# Nanobody replacements against a LysR family regulator

The target is a LysR family transcriptional regulator from a Bacillota bacterium.

Target sequence: MSLNLQEKNGCRLKMSQIEAFCTVIQTGSISEAARLCHITQPAVSMQVRDLEQYCQQRLLKRSNKGVTPTPAGLVVYEYCRKIMHLRQDLHLELKKFKQTP

Starting nanobody, numbered sequentially along the chain: QVQLVESGGGLVQAGGSLRLACIASGRTSRINAMAWFRQAPGKEREFVAAIDVLVGLKYYGESVKGRFTISRDNAKNTVYLQMNRLKPEDTAVYFCAATGLVPYLVRGPESYDFWGQGTQVTVSS

In silico complex, binder last:
């Protein structure tokens, strides 16, 4: 029995995967996300695929509206946004140590 | 491309309430986040609240958490800030902000492409 959700998969969750995935959802386009993330389209696809392997879920689907999240993709997007928010909170908290005396 | 107009500011006694509104116009179909910031005289612009349009996640600054509520109407072009239990420290110009591409730094003013002109909120003691 796995000790955690990702133990059997061996995948590591990376911030780059979270960033690429969220950008794809917000733009609806892998090519636009690649441009914004300053990486290639195959690299964006690989980041998303690695995140899907980590989650053991398909997160994106093709539709007449472009690339959109699956139901699992919406859940993962919500938590990815929370993670990015916490990262920003950390950076803001650390600023007060750089401004001492 | 996107224009934001705030309303609802004014003078209120400490402990009172105000509701701000921000109406977005122009190319609003591409707005993915909307936020409120405030700036008191002599201070830097402070994050107040934000809403992620796609999943409805709401974010609050620590100084306003529990007292302020951000919300959005069904049209998704208007965002509100309900401000309860107001304190003199809440006195500031409140700005509405929006962005078409939401970066991971939702609390940072640099993450927002469009800004309103601001509305004054004054809380007297």
């Amino acid at each position: 029995m796995s000790l955690n959700l990702q133990e059997k998969n061996g995948c590591r969750l990376k911030m780059s995967q979270i960033e690429a995935f969220c950008t794809v959802i917000q733009t609806g386009s892998i090519s636009e996300a690649a441009r914004l993330c300053h990486i290639t389209q195959p690299a964006v696809s690989m980041q998303v695929r690695d995140l899907e392997q980590y989650c053991q879920q398909r997160l994106l689907k093709r539709s007449n509206k472009g690339v959109t999240p699956t139901p699992a993709g919406l859940v993962v997007y919500e938590y990815c946004r929370k993670i990015m928010h916490l990262r920003q909170d950390l950076h803001l908290e650390l600023k007060k140590f750089k401004q001492t005396p | 491309q996107v224009q934001l107009v705030e309303s609802g500011g004014g003078l209120v006694q400490a402990g009172g309430s105000l509701r701000l509104a921000c109406i977005a116009s122009g190319r609003t179909s591409r707005i993915n986040a909307m936020a409120w910031f405030r700036q008191a005289p002599g201070k830097e612009r402070e994050f107040v609240a934000a809403i992620d349009v796609l999943v409805g996640l709401k974010y609050y600054g620590e100084s306003v958490k529990g007292r302020f509520t951000i919300s959005r109407d069904n049209a998704k072009n208007t965002v509100y800030l309900q401000m309860n239990r107001l304190k003199p420290e809440d006195t500031a110009v409140y700005f509405c902000a929006a962005t078409g591409l939401v970066p991971y730094l939702v609390r940072g003013p640099e993450s927002y492409d469009f800004w309103g002109q601001g509305t004054q909120v004054t809380v007297s003691s």

All structures and binding outcomes here are computed predictions, not measurements.

## The CDR2 and CDR3 contacts

Q: Would L57Y+L101M strengthen the binder's grip on the target?

A: No, the predicted grip weakens. In the parent, the best design so far, CDR2's Leu57 rests against target Glu78 and Lys82, and CDR3's Leu101 against target Leu36. Tyrosine may be too bulky, but the variant has no reliable pose to show which replacement matters.

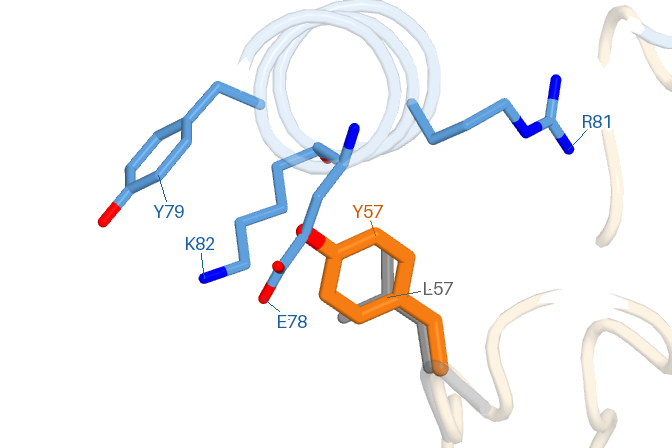
L57Y overlaid on the parent's pose near target Glu78 and Lys82, with the old side chain gray, the new one orange and target residues blue. The close-ups each come from a single predicted structure, whose polar contacts are dashed; only those that persist from model to model count as bonds in the text.

Q: Does L105Y+R107G bind less well than the parent?

A: No, it is predicted to bind about as well, and the parent stays. In CDR3, Tyr105 extends leucine's contact with target Gln88 to His85 and Leu92. Gly107 gives up arginine's contacts, including hydrogen bonds to target His85 and Gln88 and a salt bridge to Asp89. Wider packing may offset that loss, or the arginine may contribute little.

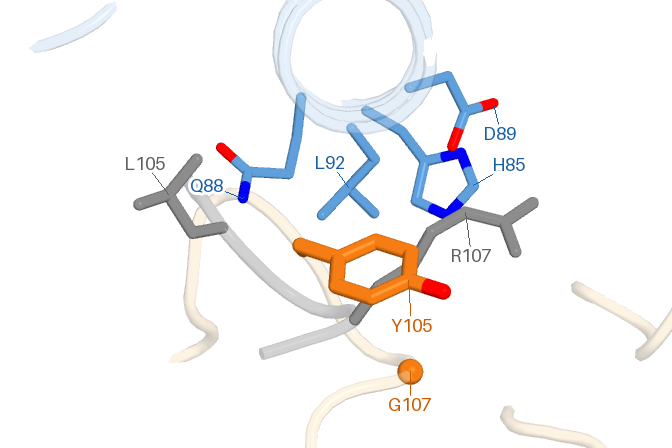
L105Y+R107G beside target His85, Gln88, Asp89 and Leu92.

Q: Assume Y104D+G108N were introduced in CDR3. Is binding predicted to drop?

A: No, it stays about level, and the parent is kept. Tyr104 lies against target Glu19 and Met84, whereas Asp104 only grazes Gln88. Asn108 finds no stable partner, and binder Arg107 loses its hold on target Gln88. The contacts do not explain why these losses cost so little.

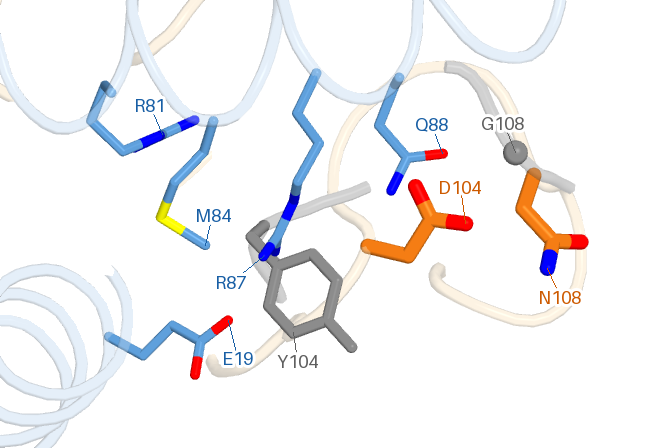
Y104D+G108N with target Glu19, Met84 and Gln88.

Q: Is P103L+L105Q tolerated without loss of affinity?

A: No, predicted affinity falls. The parent's Pro103 makes a backbone hydrogen bond to target Arg81, and Leu105 leans on target Gln88. The new pose is uncertain, but removing proline could loosen CDR3, and glutamine offers less nonpolar surface.

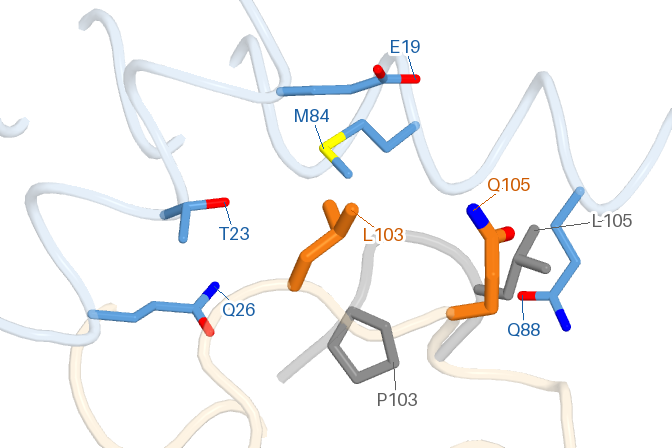
P103L+L105Q placed on the parent's pose near target Gln26, Met84 and Gln88.

Q: Which direction does binding move with D52N+V102L+L105F?

A: Downward, in the prediction. CDR2's Asp52 hydrogen-bonds to target Tyr77 and forms a salt bridge with Arg81, while CDR3's Val102 and Leu105 meet target Gln26 and Gln88 respectively. Asparagine lacks the charge for that bridge, a plausible cause, though the variant cannot be placed with confidence.

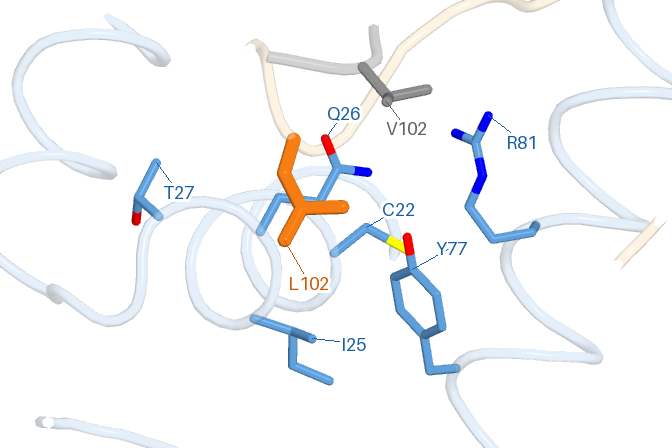
V102L overlaid on the parent's pose near target Gln26, Tyr77 and Arg81.

Q: Would V55I+G100I+Y104R bind any differently from the parent?

A: Yes, it is expected to bind more weakly, with no dependable pose. CDR2's Val55 sits against target Tyr77 and Glu78, where a larger residue may crowd. CDR3's Gly100 has no lasting contact to lose, and Arg104 puts a positive charge where a ring met target Glu19 and Met84.

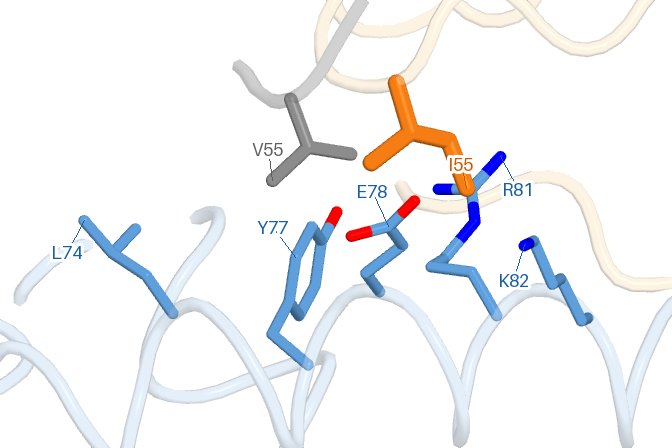
V55I beside target Leu74, Tyr77 and Glu78.

## CDR2 along the target helix, and the neighboring loops

Q: Would V55E+L57I tighten the grip?

A: No, predicted binding is far weaker. The parent's Val55 and Leu57 both touch target Glu78. Glu55 would bring like charges together, and Ile57 branches closer to the backbone than leucine. Either could spoil the fit, though no convincing pose emerges.

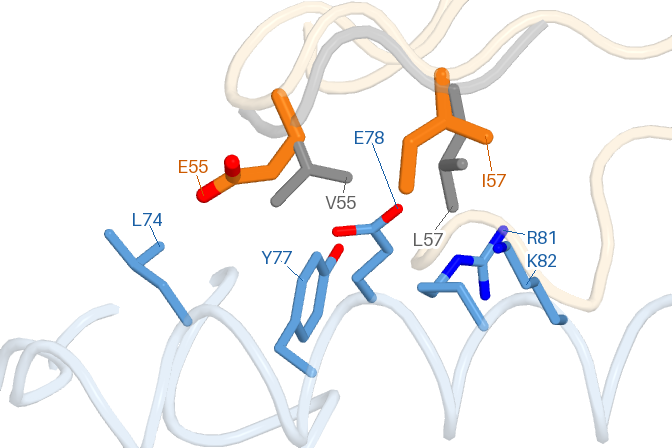
V55E+L57I placed on the parent's pose near target Tyr77, Glu78 and Lys82.

Q: Does L57N+Y104W bind less well than the parent?

A: Yes, less well by prediction. Asparagine is shorter and more polar than Leu57, so may cover target Glu78 and Lys82 poorly. Tryptophan needs more room than Tyr104 does beside target Glu19 and Met84. With the pose unresolved, both explanations are tentative.

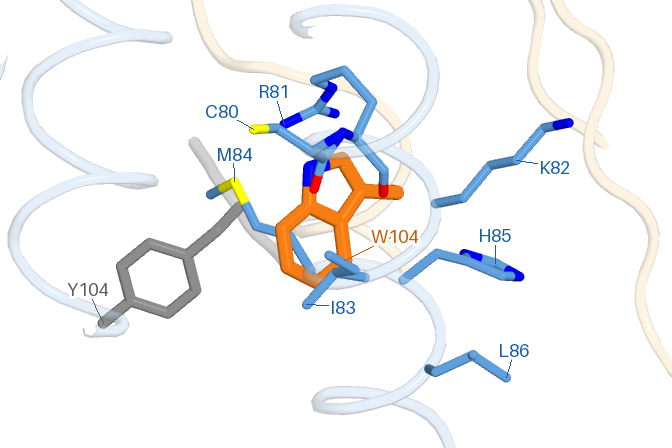
Y104W overlaid on the parent's pose near target Arg81, Met84 and His85.

Q: Suppose D52A+R107K+G108R were introduced. Is binding predicted to drop?

A: Yes, sharply, leaving no trustworthy pose. Ala52 cannot make aspartate's bonds to target Tyr77 and Arg81. Lys107 keeps the charge that paired with target Asp89, while Arg108 adds bulk where glycine skimmed target Gln88. Since an earlier design sheds Arg107 with little effect, the missing acid is a likelier cause than the lysine.

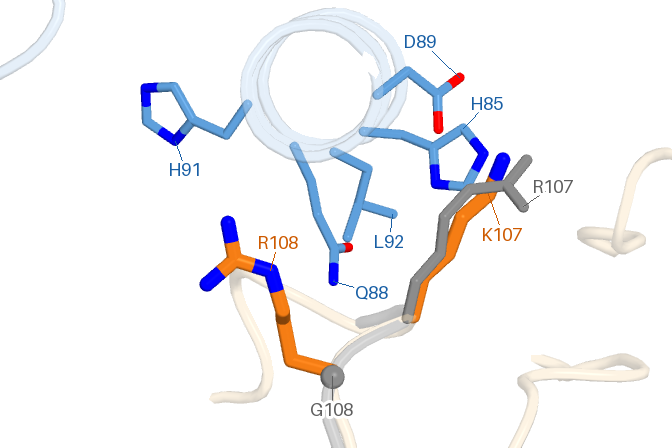
R107K+G108R placed on the parent's pose near target His85, Gln88 and Asp89.

Q: Is N32D+D52R+L54R tolerated without loss of affinity?

A: No, the predicted loss is large. In the parent, CDR1's Asn32 only brushes target Gln26, Asp52 pairs with target Arg81, and CDR2's Leu54 nestles against target Leu74 and Tyr77. The new pose is unclear, but Arg52 probably repels Arg81, and Arg54 would bring charge to a hydrophobic patch.

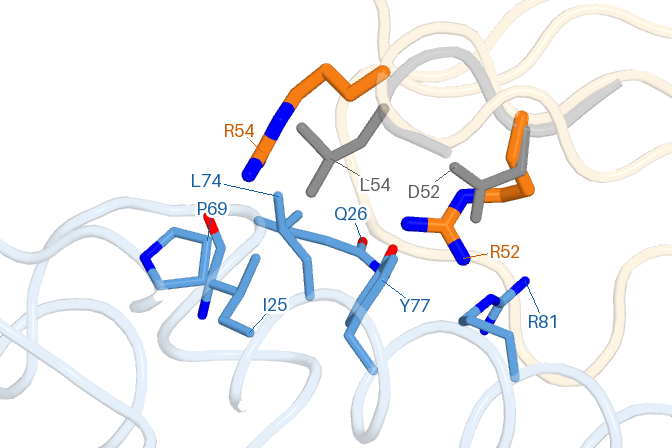
L54R+D52R overlaid on the parent's pose near target Leu74, Tyr77 and Arg81.

Q: Which way does binding move with V55I+Y104R+L105G?

A: Predicted binding moves down, and the pose is again uncertain. Gly105 removes the side chain that met target Gln88. The other replacements alter the packing on target Tyr77 and Glu78, and on Glu19 and Met84. Both designs containing V55I+Y104R fare worse, casting suspicion on that pair without separating its members.

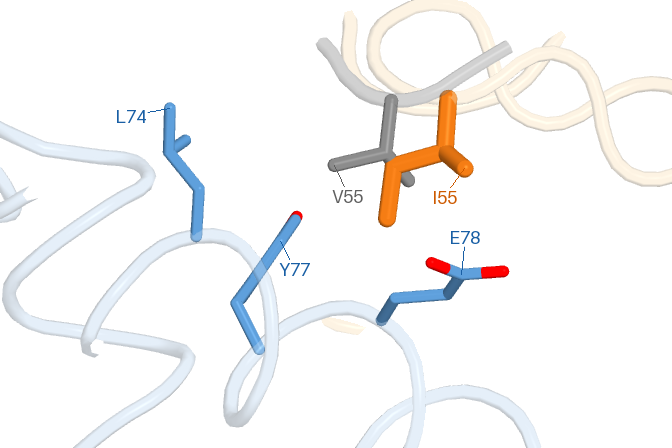
V55I with target Leu74, Tyr77 and Glu78.

Q: Would V55T+L101H+L105F bind any differently from the parent?

A: Yes, the model has it binding more weakly, with no settled pose. Threonine resembles Val55 in shape but brings a hydroxyl to target Tyr77 and Glu78. His101 is more polar than the leucine on target Leu36, and Phe105 is bulkier beside target Gln88. Size alone at 105 seems an unlikely cause, since tyrosine was accommodated.

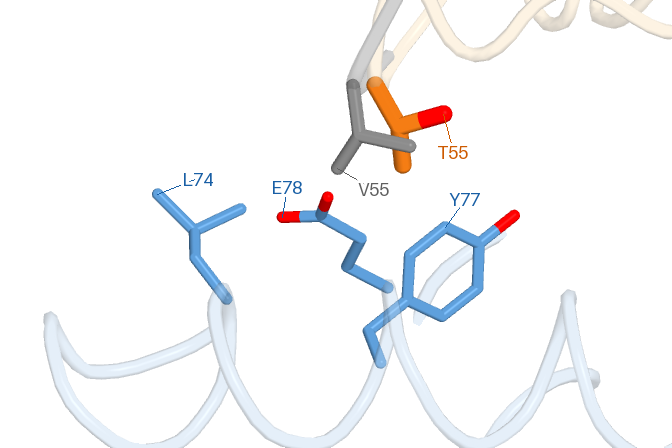
V55T placed on the parent's pose near target Leu74, Tyr77 and Glu78.

## Around target Gln26, His85 and Gln88

Q: Would N32Q+Y59F+L101I strengthen the grip?

A: No, predicted binding stays roughly where it was, so the starting design remains the parent. Gln32 grazes target Gln26 as asparagine did. CDR2's Phe59 preserves tyrosine's contact with target His85, suggesting the hydroxyl is dispensable. Ile101 loses target Leu36, and binder Val102 its backbone hydrogen bond to Gln26, at little apparent cost.

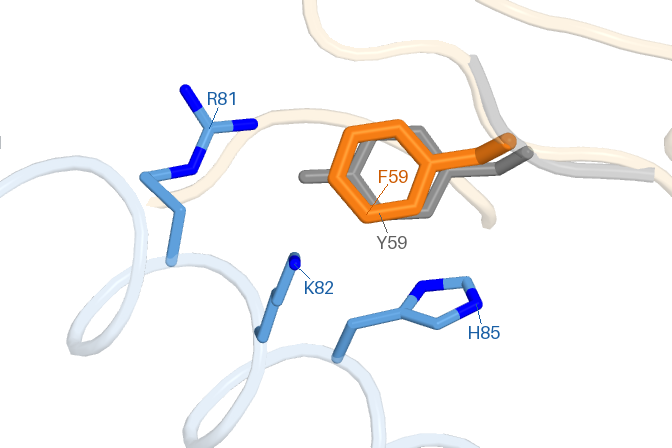
Y59F beside target Arg81, Lys82 and His85.

Q: Does V102I+R107S bind less well than the parent?

A: No, it is predicted to bind better and becomes the parent. Ile102 keeps valine's backbone hydrogen bond to target Gln26, though not its packing, and adds one to Arg81. Ser107 surrenders arginine's network with target His85, Asp89 and Leu92, only skimming Gln88. Binder Tyr104 takes over from Leu105 against Gln88. CDR3 may be seating better, but neither replacement can be credited alone.

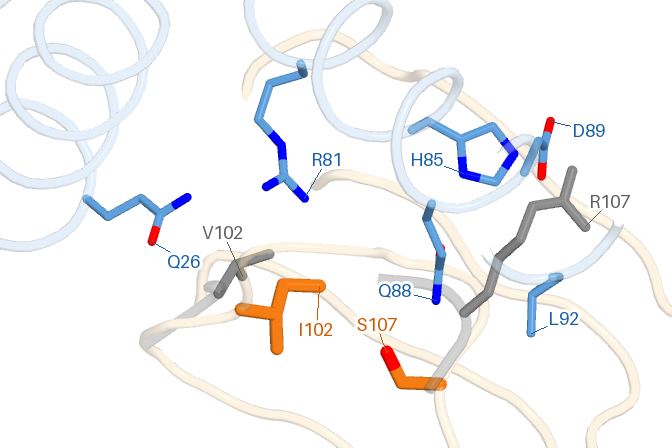
V102I+R107S with target Gln26, Arg81, His85 and Asp89.

Q: Assume D52E+Y59T were added. Is binding predicted to drop?

A: No, it is predicted to rise, and both replacements carry forward. The longer Glu52 retains the salt bridge to target Arg81, packs against it and hydrogen-bonds to His85. Thr59 largely withdraws from His85, where tyrosine rested. Binder Leu57 shifts from target Glu78 toward Arg81 and His85. Ile102 regains packing on target Gln26, although it and Pro103 lose their backbone bonds to Arg81. The smaller residue at 59 may make room for glutamate's reach.

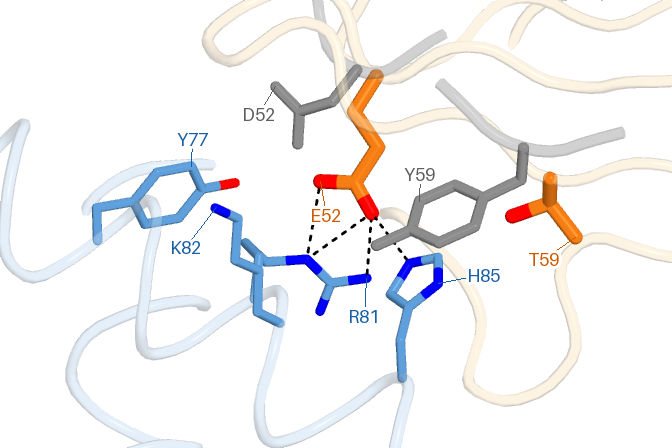
D52E+Y59T beside target Arg81 and His85.

Q: Is G100R+L101V+Y104F tolerated without loss of affinity?

A: Yes, predicted affinity even improves, and all three are kept. Gly100 merely brushed target Gln26, whereas Arg100 forms a salt bridge with target Glu32. Val101 loosens leucine's contacts with target Gln26 and Leu36. Phe104 extends tyrosine's packing on target Arg87 to Gln88 and His91, while binder Val55 gains target Arg81 and Leu105 gains Leu92. The new charge pair and broader packing could both contribute.

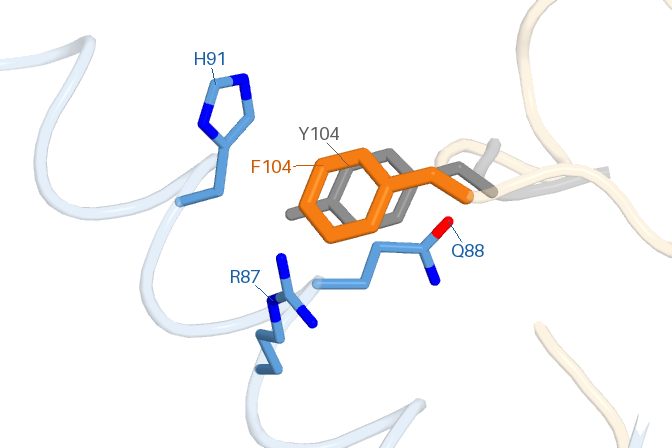
Y104F beside target Arg87, Gln88 and His91.

## What the target wants from a binder

The best design overall carries D52E+Y59T+G100R+L101V+V102I+Y104F+R107S. It is predicted to bind far better than the start, with moderate confidence in its interface.

Final sequence: QVQLVESGGGLVQAGGSLRLACIASGRTSRINAMAWFRQAPGKEREFVAAIEVLVGLKTYGESVKGRFTISRDNAKNTVYLQMNRLKPEDTAVYFCAATRVIPFLVSGPESYDFWGQGTQVTVSS

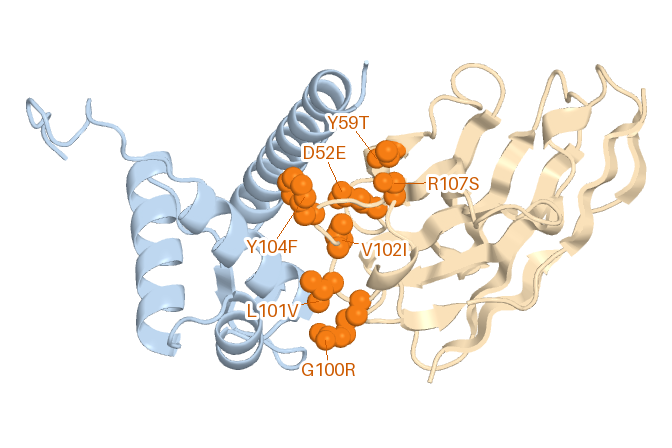
The final complex, with the target pale blue, the binder pale orange and side chains that differ from the start as orange spheres.

Replacements always come in groups here, so preferences at single positions are inferences.

In CDR2, the predictions favor an acid at binder position 52, with glutamate reaching both target Arg81 and His85. Around it, aliphatic Leu54, Val55 and Leu57 cover the target helix from Leu74 to His85. Position 59 can be small.

In CDR3, they favor Arg100 opposite target Glu32, and Ile102 against target Gln26 and Arg81. Hydrophobic Phe104 and Leu105 together cover target Arg87, Gln88, His91 and Leu92. Backbone hydrogen bonds tie Ile102 to Gln26 and Val106 to Gln88, and CDR1's Asn32 bonds to the backbone of Gln26. Small residues suffice at binder positions 101 and 107, despite the starting Arg107's extensive contacts.

The predictions argue against a neutral or positive residue at 52, and especially against charge at 54 or 55. Every design that replaces Leu54, Val55, Leu57 or Pro103, or puts arginine or tryptophan at 104, is predicted to bind more weakly than its parent.